The target is an OmpA-like domain-containing protein from *Janthinobacterium*, and the sequence below may cover only one domain of it. Proteins of this family are generally associated with anchoring to the bacterial cell wall. The binder is a 63-residue minibinder built from four helices. Every structure described here, and every effect on binding, is computed by a structure prediction model that scores the interface; nothing has been measured.

Target sequence: MQFIYTQLRRGFLGLFMLGLLAACQSTPETKPLFNAEQVATLTEQGFKQTDEGWELSFTDKLLFDFGASSLTAPSRAAIQKISAALLKVGISHMRVEGHTDNEGAEVLNNKLSLARANVVADAMGVVGIPRGNIVVKGLGMSKPVASNASKAGQAENRRVTVIVSAP

Starting design: SRFLEKVLPPELRRRGGDQDEAFRRFSRFLAAEGRRRGGPQSVADDAVMEEVFRRFLREEAAQ

Predicted starting complex, target first:
Amino acid sequence: MQFIYTQLRRGFLGLFMLGLLAACQSTPETKPLFNAEQVATLTEQGFKQTDEGWELSFTDKLLFDFGASSLTAPSRAAIQKISAALLKVGISHMRVEGHTDNEGAEVLNNKLSLARANVVADAMGVVGIPRGNIVVKGLGMSKPVASNASKAGQAENRRVTVIVSAP
Amino acid sequence: SRFLEKVLPPELRRRGGDQDEAFRRFSRFLAAEGRRRGGPQSVADDAVMEEVFRRFLREEAAQ
């Protein structure tokens, strides 16, 4: 009698714990935000998943000539190619964020990061993404991704990031 | 911003040399001017930034 009760109690606890883990690991009836073709395209274009959504970053050195807020011709073409690929699979909403390192005047960094993010967003719009679907932010030095204590980390912080959180 | 589109890039390009370093020197000069004027917002306006930038260029040329 007691031996059978003990075996049933252990099995019930194990099943209960498995049920809890399954519930925590799955939100089954939630429709995926992106379909398989959209995920494949985001991955092929080099986007990475983060807490903010699908992100792709470009260093300012890659995008701009020294001190400029206009794209080089190769960078414009690359952005337009990426944007066309996104639009082809029904991705037409994104955010473009500009970032700086920690040097110099904060108000200048805020203005420069905004100007550079706008230029990238404008290039994305050329292929037919509605400009009103592109949110632009100039974040200055407020969100570093690398150490500002080294020149290499500062160069990584000088970037423009494209974020896709919904199609 | 007219300053960031029309004023700053052409002038840095005309100087030659390391334009990225020249931009960094101006940005530090502007930060110092903001501190002298009582805070960063004192130099946030484009007209003020252009004024400070023209002074920076004169001081750089005098070296």

The starting design sits on a target helix running from E106 to A115 and on two neighbouring loops, F66 to S69 and E103 to A105. Helix 2 of the binder supplies most of the modelled contacts. Its F23, F26 and L30 lie against the target's L108, with F23 also reaching L112 and L30 reaching A105. Binder S27 hydrogen-bonds to A105 through both its backbone and its side chain, and R24 and R28 form salt bridges with the target's E103, R24 also pairing with D101. Q19 and D20 rest on F66. Elsewhere, L4 on helix 1 covers the target's K111, A44 on helix 3 meets V107, and on helix 4 D46 forms a salt bridge with K111 while M49 covers V107, L108 and K111.

### Mutant 1: R13->K

The mutation R13->K, on helix 1, is predicted to be harmless, and the starting design remains the running best. R13 has only a marginal contact with the target's F66, and K13 has no lasting one. Since both side chains are long and positively charged, and little contact is at stake, a neutral result is unsurprising.

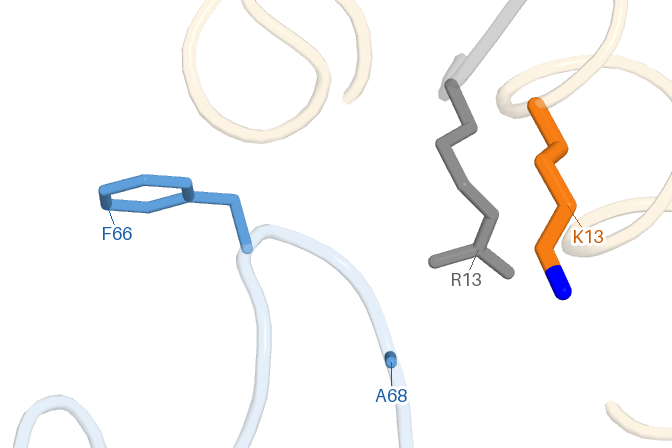
Close-up of R13->K, with the old side chain in gray, the new one in orange and the target's F66 and A68 in blue. Each close-up shows one of several predicted models, with close polar atoms joined by dashes; the discussion ignores those that don't recur across predictions.

### Mutant 2: E5->P

E5->P, also on helix 1, is predicted to be strongly harmful, and the running best does not change. E5 itself only grazes the target's S69, so the lost contact is unlikely to be the cause. With P5 the model no longer settles on a reliable placement of the binder, which leaves no new contacts to interpret. Proline fits poorly inside a helix, so the damage probably comes through the shape of helix 1.

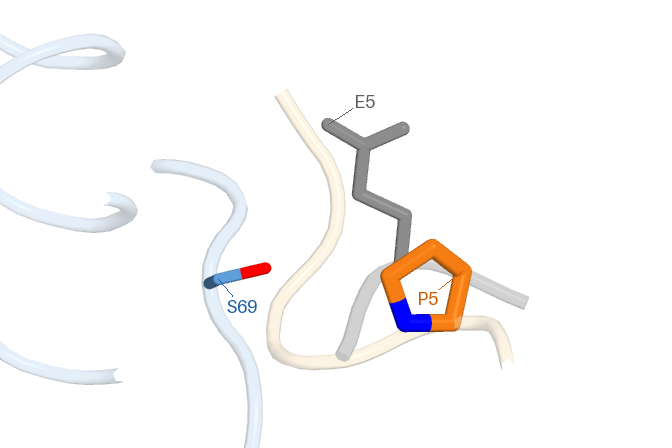
Close-up of E5->P, the variant laid onto the earlier design's pose, with the target's S69.

### Mutant 3: V43->W

On helix 3, the mutation V43->W comes out far behind in the prediction, and the starting design is kept. V43 lies at the edge of the interface, lightly touching the target's V107. W43 makes no lasting contact at all, and nearby M49 loses its hold on V107. Tryptophan is much larger than valine, and its bulk may disturb the surroundings without earning a contact of its own.

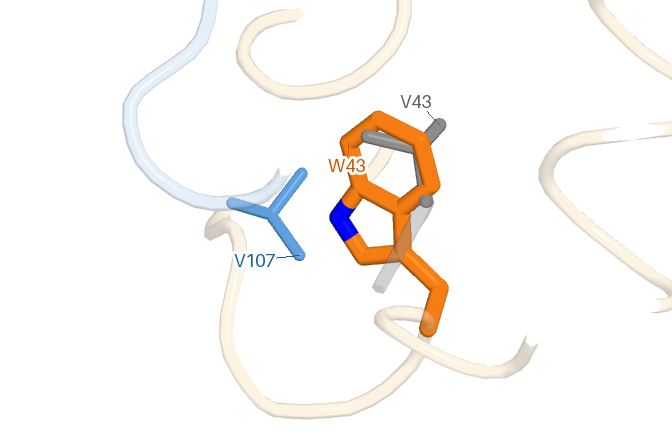
Close-up of V43->W beside the target's V107.

### Mutant 4: R24->L

R24->L, on helix 2, is expected to leave affinity about where it was, so the running best stands. R24 forms salt bridges with the target's D101 and E103 but also lies near R158, which carries the same charge. L24 gives up both salt bridges and rests against E103 instead. The repulsion from R158 may offset part of what the salt bridges offer, which would make their loss cheap.

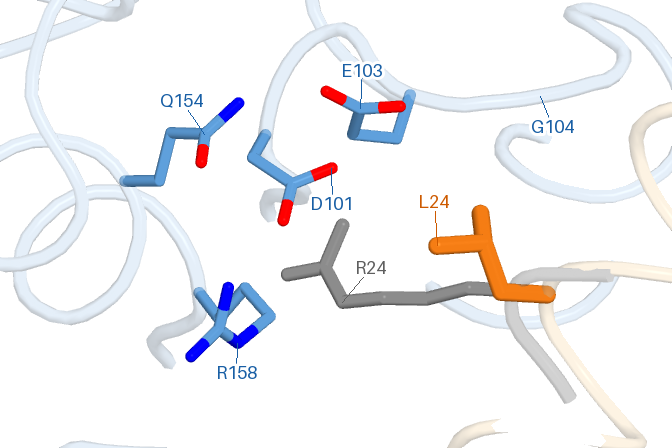
Close-up of R24->L, with the target's D101, E103, G104, Q154 and R158.

### Mutant 5: R24->F

At the same position, R24->F is predicted to be harmful, and the starting design is again retained. The salt bridges to D101 and E103 disappear, as they do with leucine, but F24 manages only glancing contact with D101, E103 and R158. A large aromatic ring has little to gain among charged target residues, which may be why phenylalanine fares worse than leucine here.

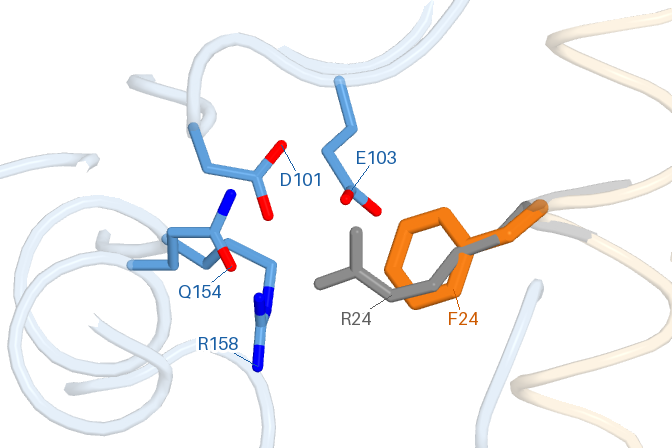
Close-up of R24->F, with the target's D101, E103, Q154 and R158.

### Mutant 6: P9->F

The mutation P9->F, on helix 1, comes out ahead in the prediction and becomes the running best; F9 is carried forward. P9 barely meets the target's G67. F9 lies against G67, A68 and L112, linking the loop to the target helix. The likely gain is the larger nonpolar surface that phenylalanine buries against these mostly nonpolar neighbours.

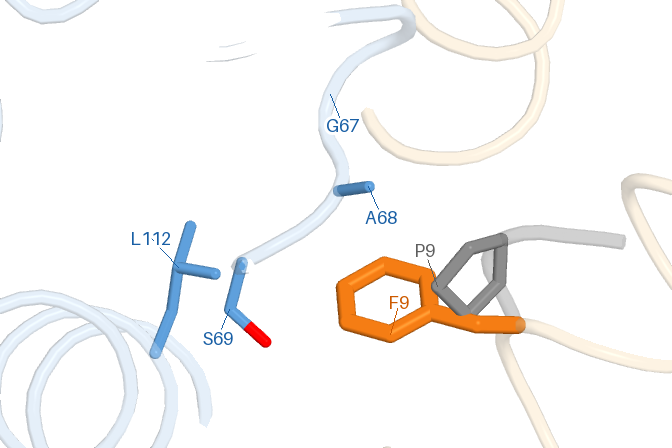
Close-up of P9->F, with the target's G67, A68, S69 and L112.

### Mutant 7: R24->A

R24->A, now tested with F9 in place, is predicted to be neutral, and the running best is unchanged. A24 has no lasting contact with the target, so the salt bridges to D101 and E103 are gone and nothing replaces them. As with leucine, the model assigns little net value to the arginine, consistent with the nearby positive charge of R158 working against it.

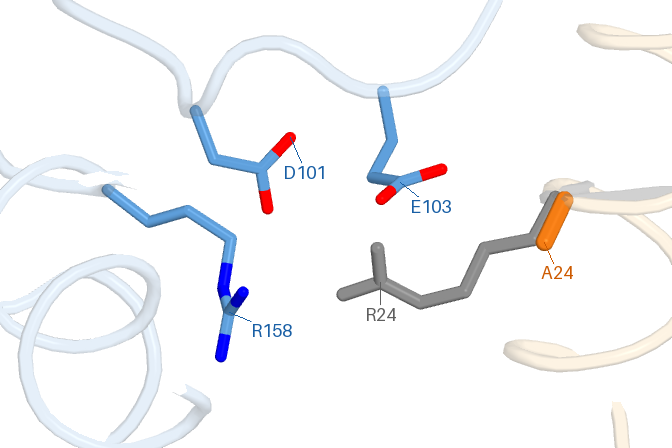
Close-up of R24->A, with the target's D101, E103 and R158.

### Mutant 8: A44->L

A44->L, on helix 3, is expected to reduce affinity, and the running best stays as it is. Both the old and the new side chain lie against the target's V107, so the listed contacts do not explain the loss. One possibility is that the larger leucine is crowded where the small alanine fits.

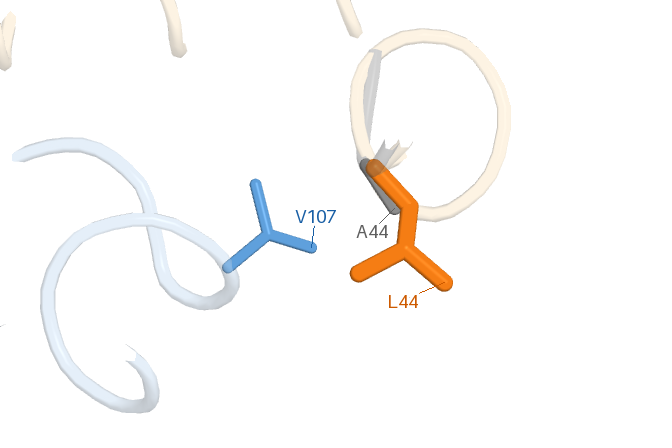
Close-up of A44->L against the target's V107.

### Mutant 9: L30->G

The mutation L30->G, in the middle of the helix 2 contact surface, is predicted to be severely harmful and is not kept. L30 covers the target's A105 and L108, whereas G30 only brushes A105. Glycine has no side chain to bury against L108, and it also tends to loosen a helix; either could contribute to the drop.

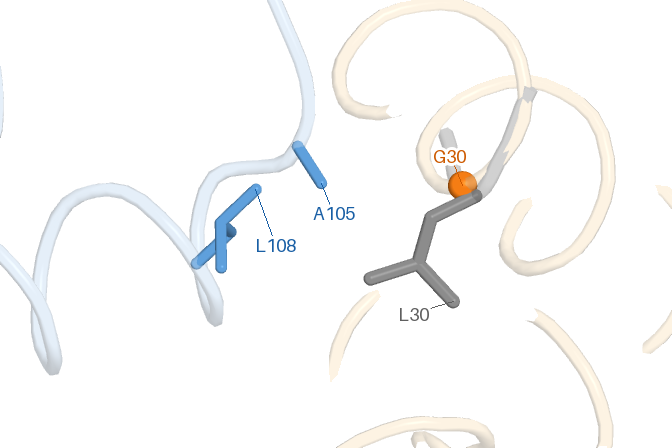
Close-up of L30->G, with the target's A105 and L108.

### Mutant 10: D20->H

D20->H, near the start of helix 2, makes no real difference in the prediction, and the running best holds. In the running best, D20 just touches the target's F66; H20 lies more fully against it. An aromatic histidine can plausibly sit beside a phenylalanine, but the added contact brings no predicted benefit.

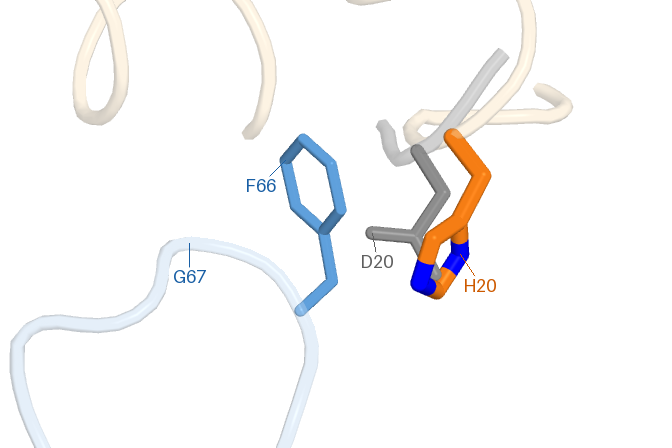
Close-up of D20->H, with the target's F66 and G67.

### Mutant 11: S27->Q

On helix 2, S27->Q falls far behind in the prediction, and S27 is retained. The serine hydrogen-bonds to A105 with both backbone and side chain. Q27 keeps the backbone pairing, while its side chain turns to the backbone of E103 and to N109. Several neighbours gain contacts too: F9 with S69, R24 with E103 and A31 with G104. The contact list therefore looks richer, not poorer, and does not account for the result. Glutamine's length may impose a strain that contacts alone do not reveal.

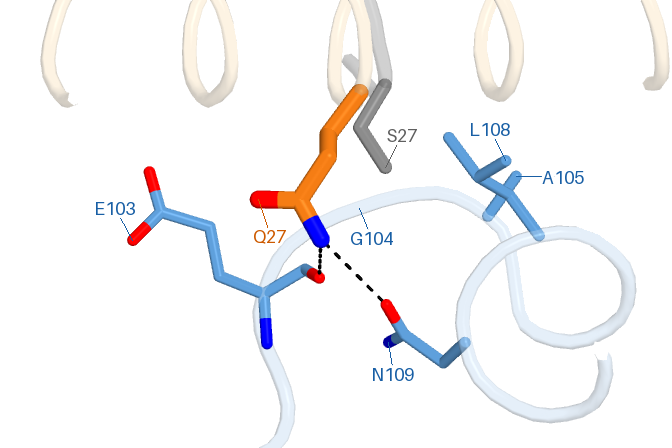
Close-up of S27->Q, with the target's E103, G104, A105, L108 and N109.

### Mutant 12: A32->R

A32->R, also on helix 2, is predicted to be harmless, with no change to the running best. Neither A32 nor R32 has a lasting contact with the target. The position appears to lie outside the interface, where even a long charged side chain matters little.

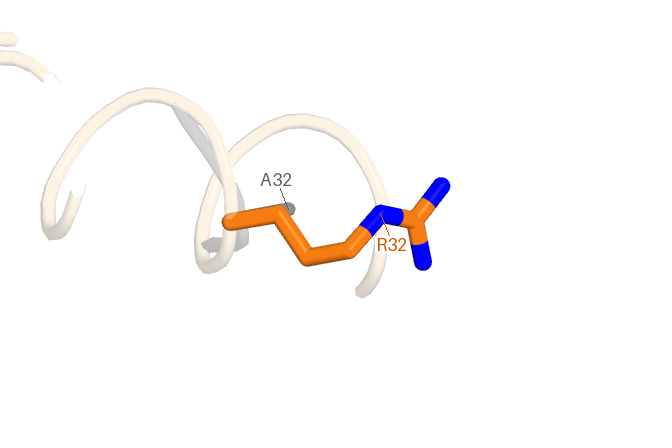
Close-up of A32->R, where no target residue is near enough to be drawn.

### Mutant 13: V43->S

Returning to helix 3, V43->S is expected to reduce affinity greatly, and V43 stays. The valine's light touch on the target's V107 is lost, and both L30 and M49 lose contact with L108. Serine is smaller and more polar than valine. Taken with the failure of tryptophan, this suggests that the position needs a nonpolar side chain of modest size, perhaps more to support its neighbours than to touch the target.

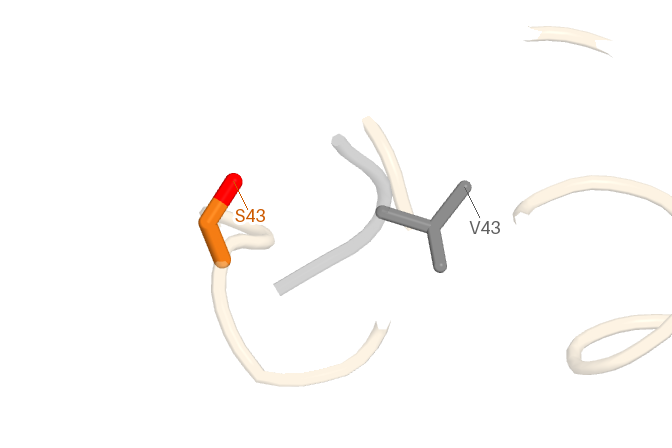
Close-up of V43->S, with the old binder laid onto the new pose and no target residue near enough to be drawn.

### Mutant 14: S27->N

S27->N is predicted to be helpful, and the design carrying both F9 and N27 becomes the running best. N27 keeps the backbone pairing with A105, while its side chain hydrogen-bonds to the backbone of E103 and A105 and to N109, and also lies against G104 and L108. Nearby, L4 gains contact with L108 and A31 with G104. Asparagine carries the same amide group as glutamine on a shorter side chain, so length probably separates the two outcomes.

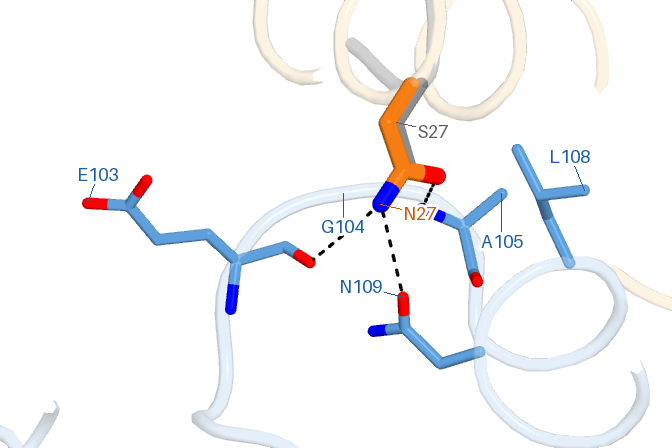
Close-up of S27->N, with the target's E103, G104, A105, L108 and N109.

### Mutant 15: L30->W

L30->W comes out far behind in the prediction, so the running best is unchanged. W30 still lies against the target's A105 but no longer against L108. N27 loses its backbone pairing with A105, and M49 loses V107 and L108. Tryptophan is probably too bulky for this tight spot, just as glycine offers too little.

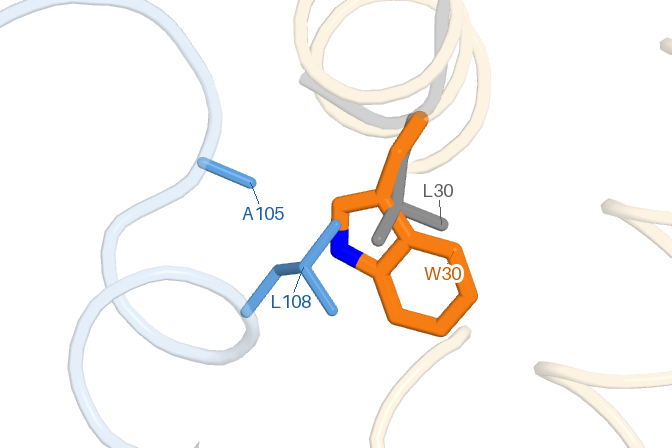
Close-up of L30->W, with the target's A105 and L108.

### Mutant 16: L4->A

The mutation L4->A, on helix 1, is predicted to be harmful, and L4 is kept. In the running best, L4 covers the target's L108, K111 and L112. A4 has no lasting contact, and F9 loses its contact with A68. The simplest reading is that alanine is too small to fill the nonpolar space leucine occupies.

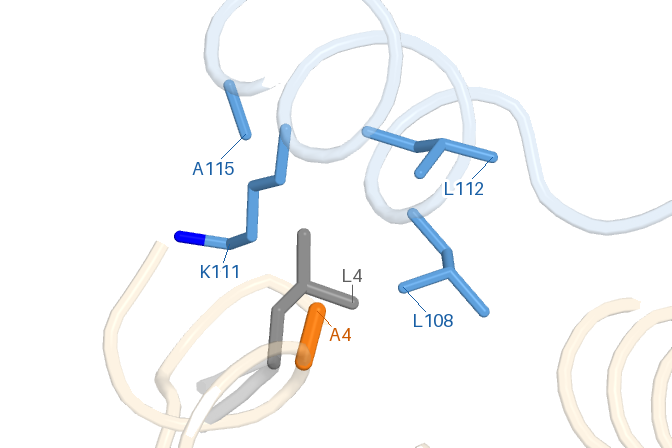
Close-up of L4->A, with the target's L108, K111, L112 and A115.

### Mutant 17: P40->G

P40->G, on helix 3, leaves the prediction essentially level, and the running best stands. P40 lightly touches the target's E106 and V107; G40 keeps only the faint contact with V107. With so little contact on either side, a small effect is reasonable.

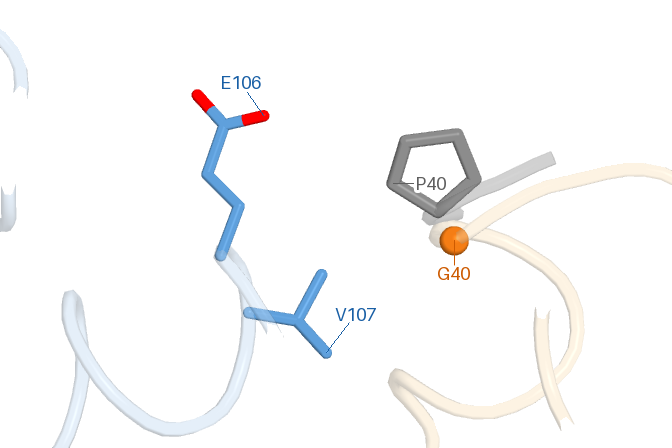
Close-up of P40->G, with the target's E106 and V107.

### The final design

The overall best is the starting design with P9->F and S27->N, and it comes out far ahead of the start in the prediction. In its confident modelled interface, F9 reaches F66, G67, A68 and L112, while N27 binds the E103 to A105 loop and N109. F3 and L4 join F23, F26, L30 and M49 around L108.

Final design: SRFLEKVLFPELRRRGGDQDEAFRRFNRFLAAEGRRRGGPQSVADDAVMEEVFRRFLREEAAQ

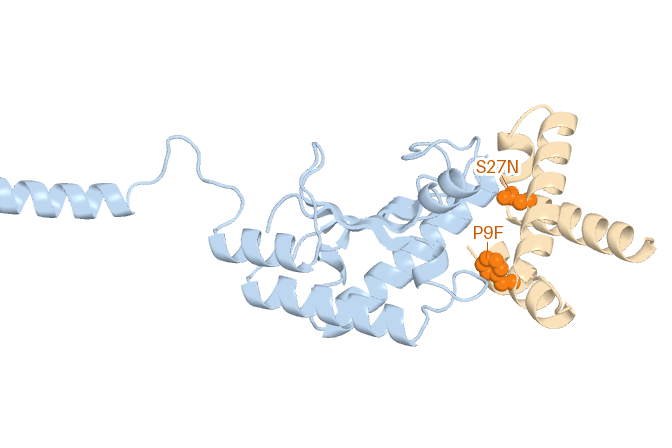
The whole final complex, with the target in pale blue, the binder in pale orange and the side chains that differ from the start as orange spheres.

### What this target wants from a binder

The predictions favor a nonpolar surface laid over the target helix, centred on L108 and extending to V107 and L112. Leucine suits positions 4 and 30: alanine is too small at 4, and both glycine and tryptophan fail badly at 30. At position 9, phenylalanine is favored over proline, bridging L112 and the G67-A68 loop.

The E103 to A105 loop favors a short polar side chain that can hydrogen-bond to its backbone. At position 27, asparagine is preferred to serine, and glutamine is strongly disfavored although it forms similar bonds.

Helix 3 calls for restraint. Valine is favored at 43 over both tryptophan and serine, and alanine at 44 over leucine, although the contacts do not fully explain why.

Charge deserves caution. At position 24, leucine and alanine match arginine while phenylalanine does worse, so a salt bridge near R158 seems to add little. The pairs R28 with E103 and D46 with K111 persist in the final model, but their value is untested. Positions 13, 20, 32 and 40 tolerate the single changes tried, which makes them plausible places to adjust other properties. Proline within helix 1, as at position 5, is best avoided.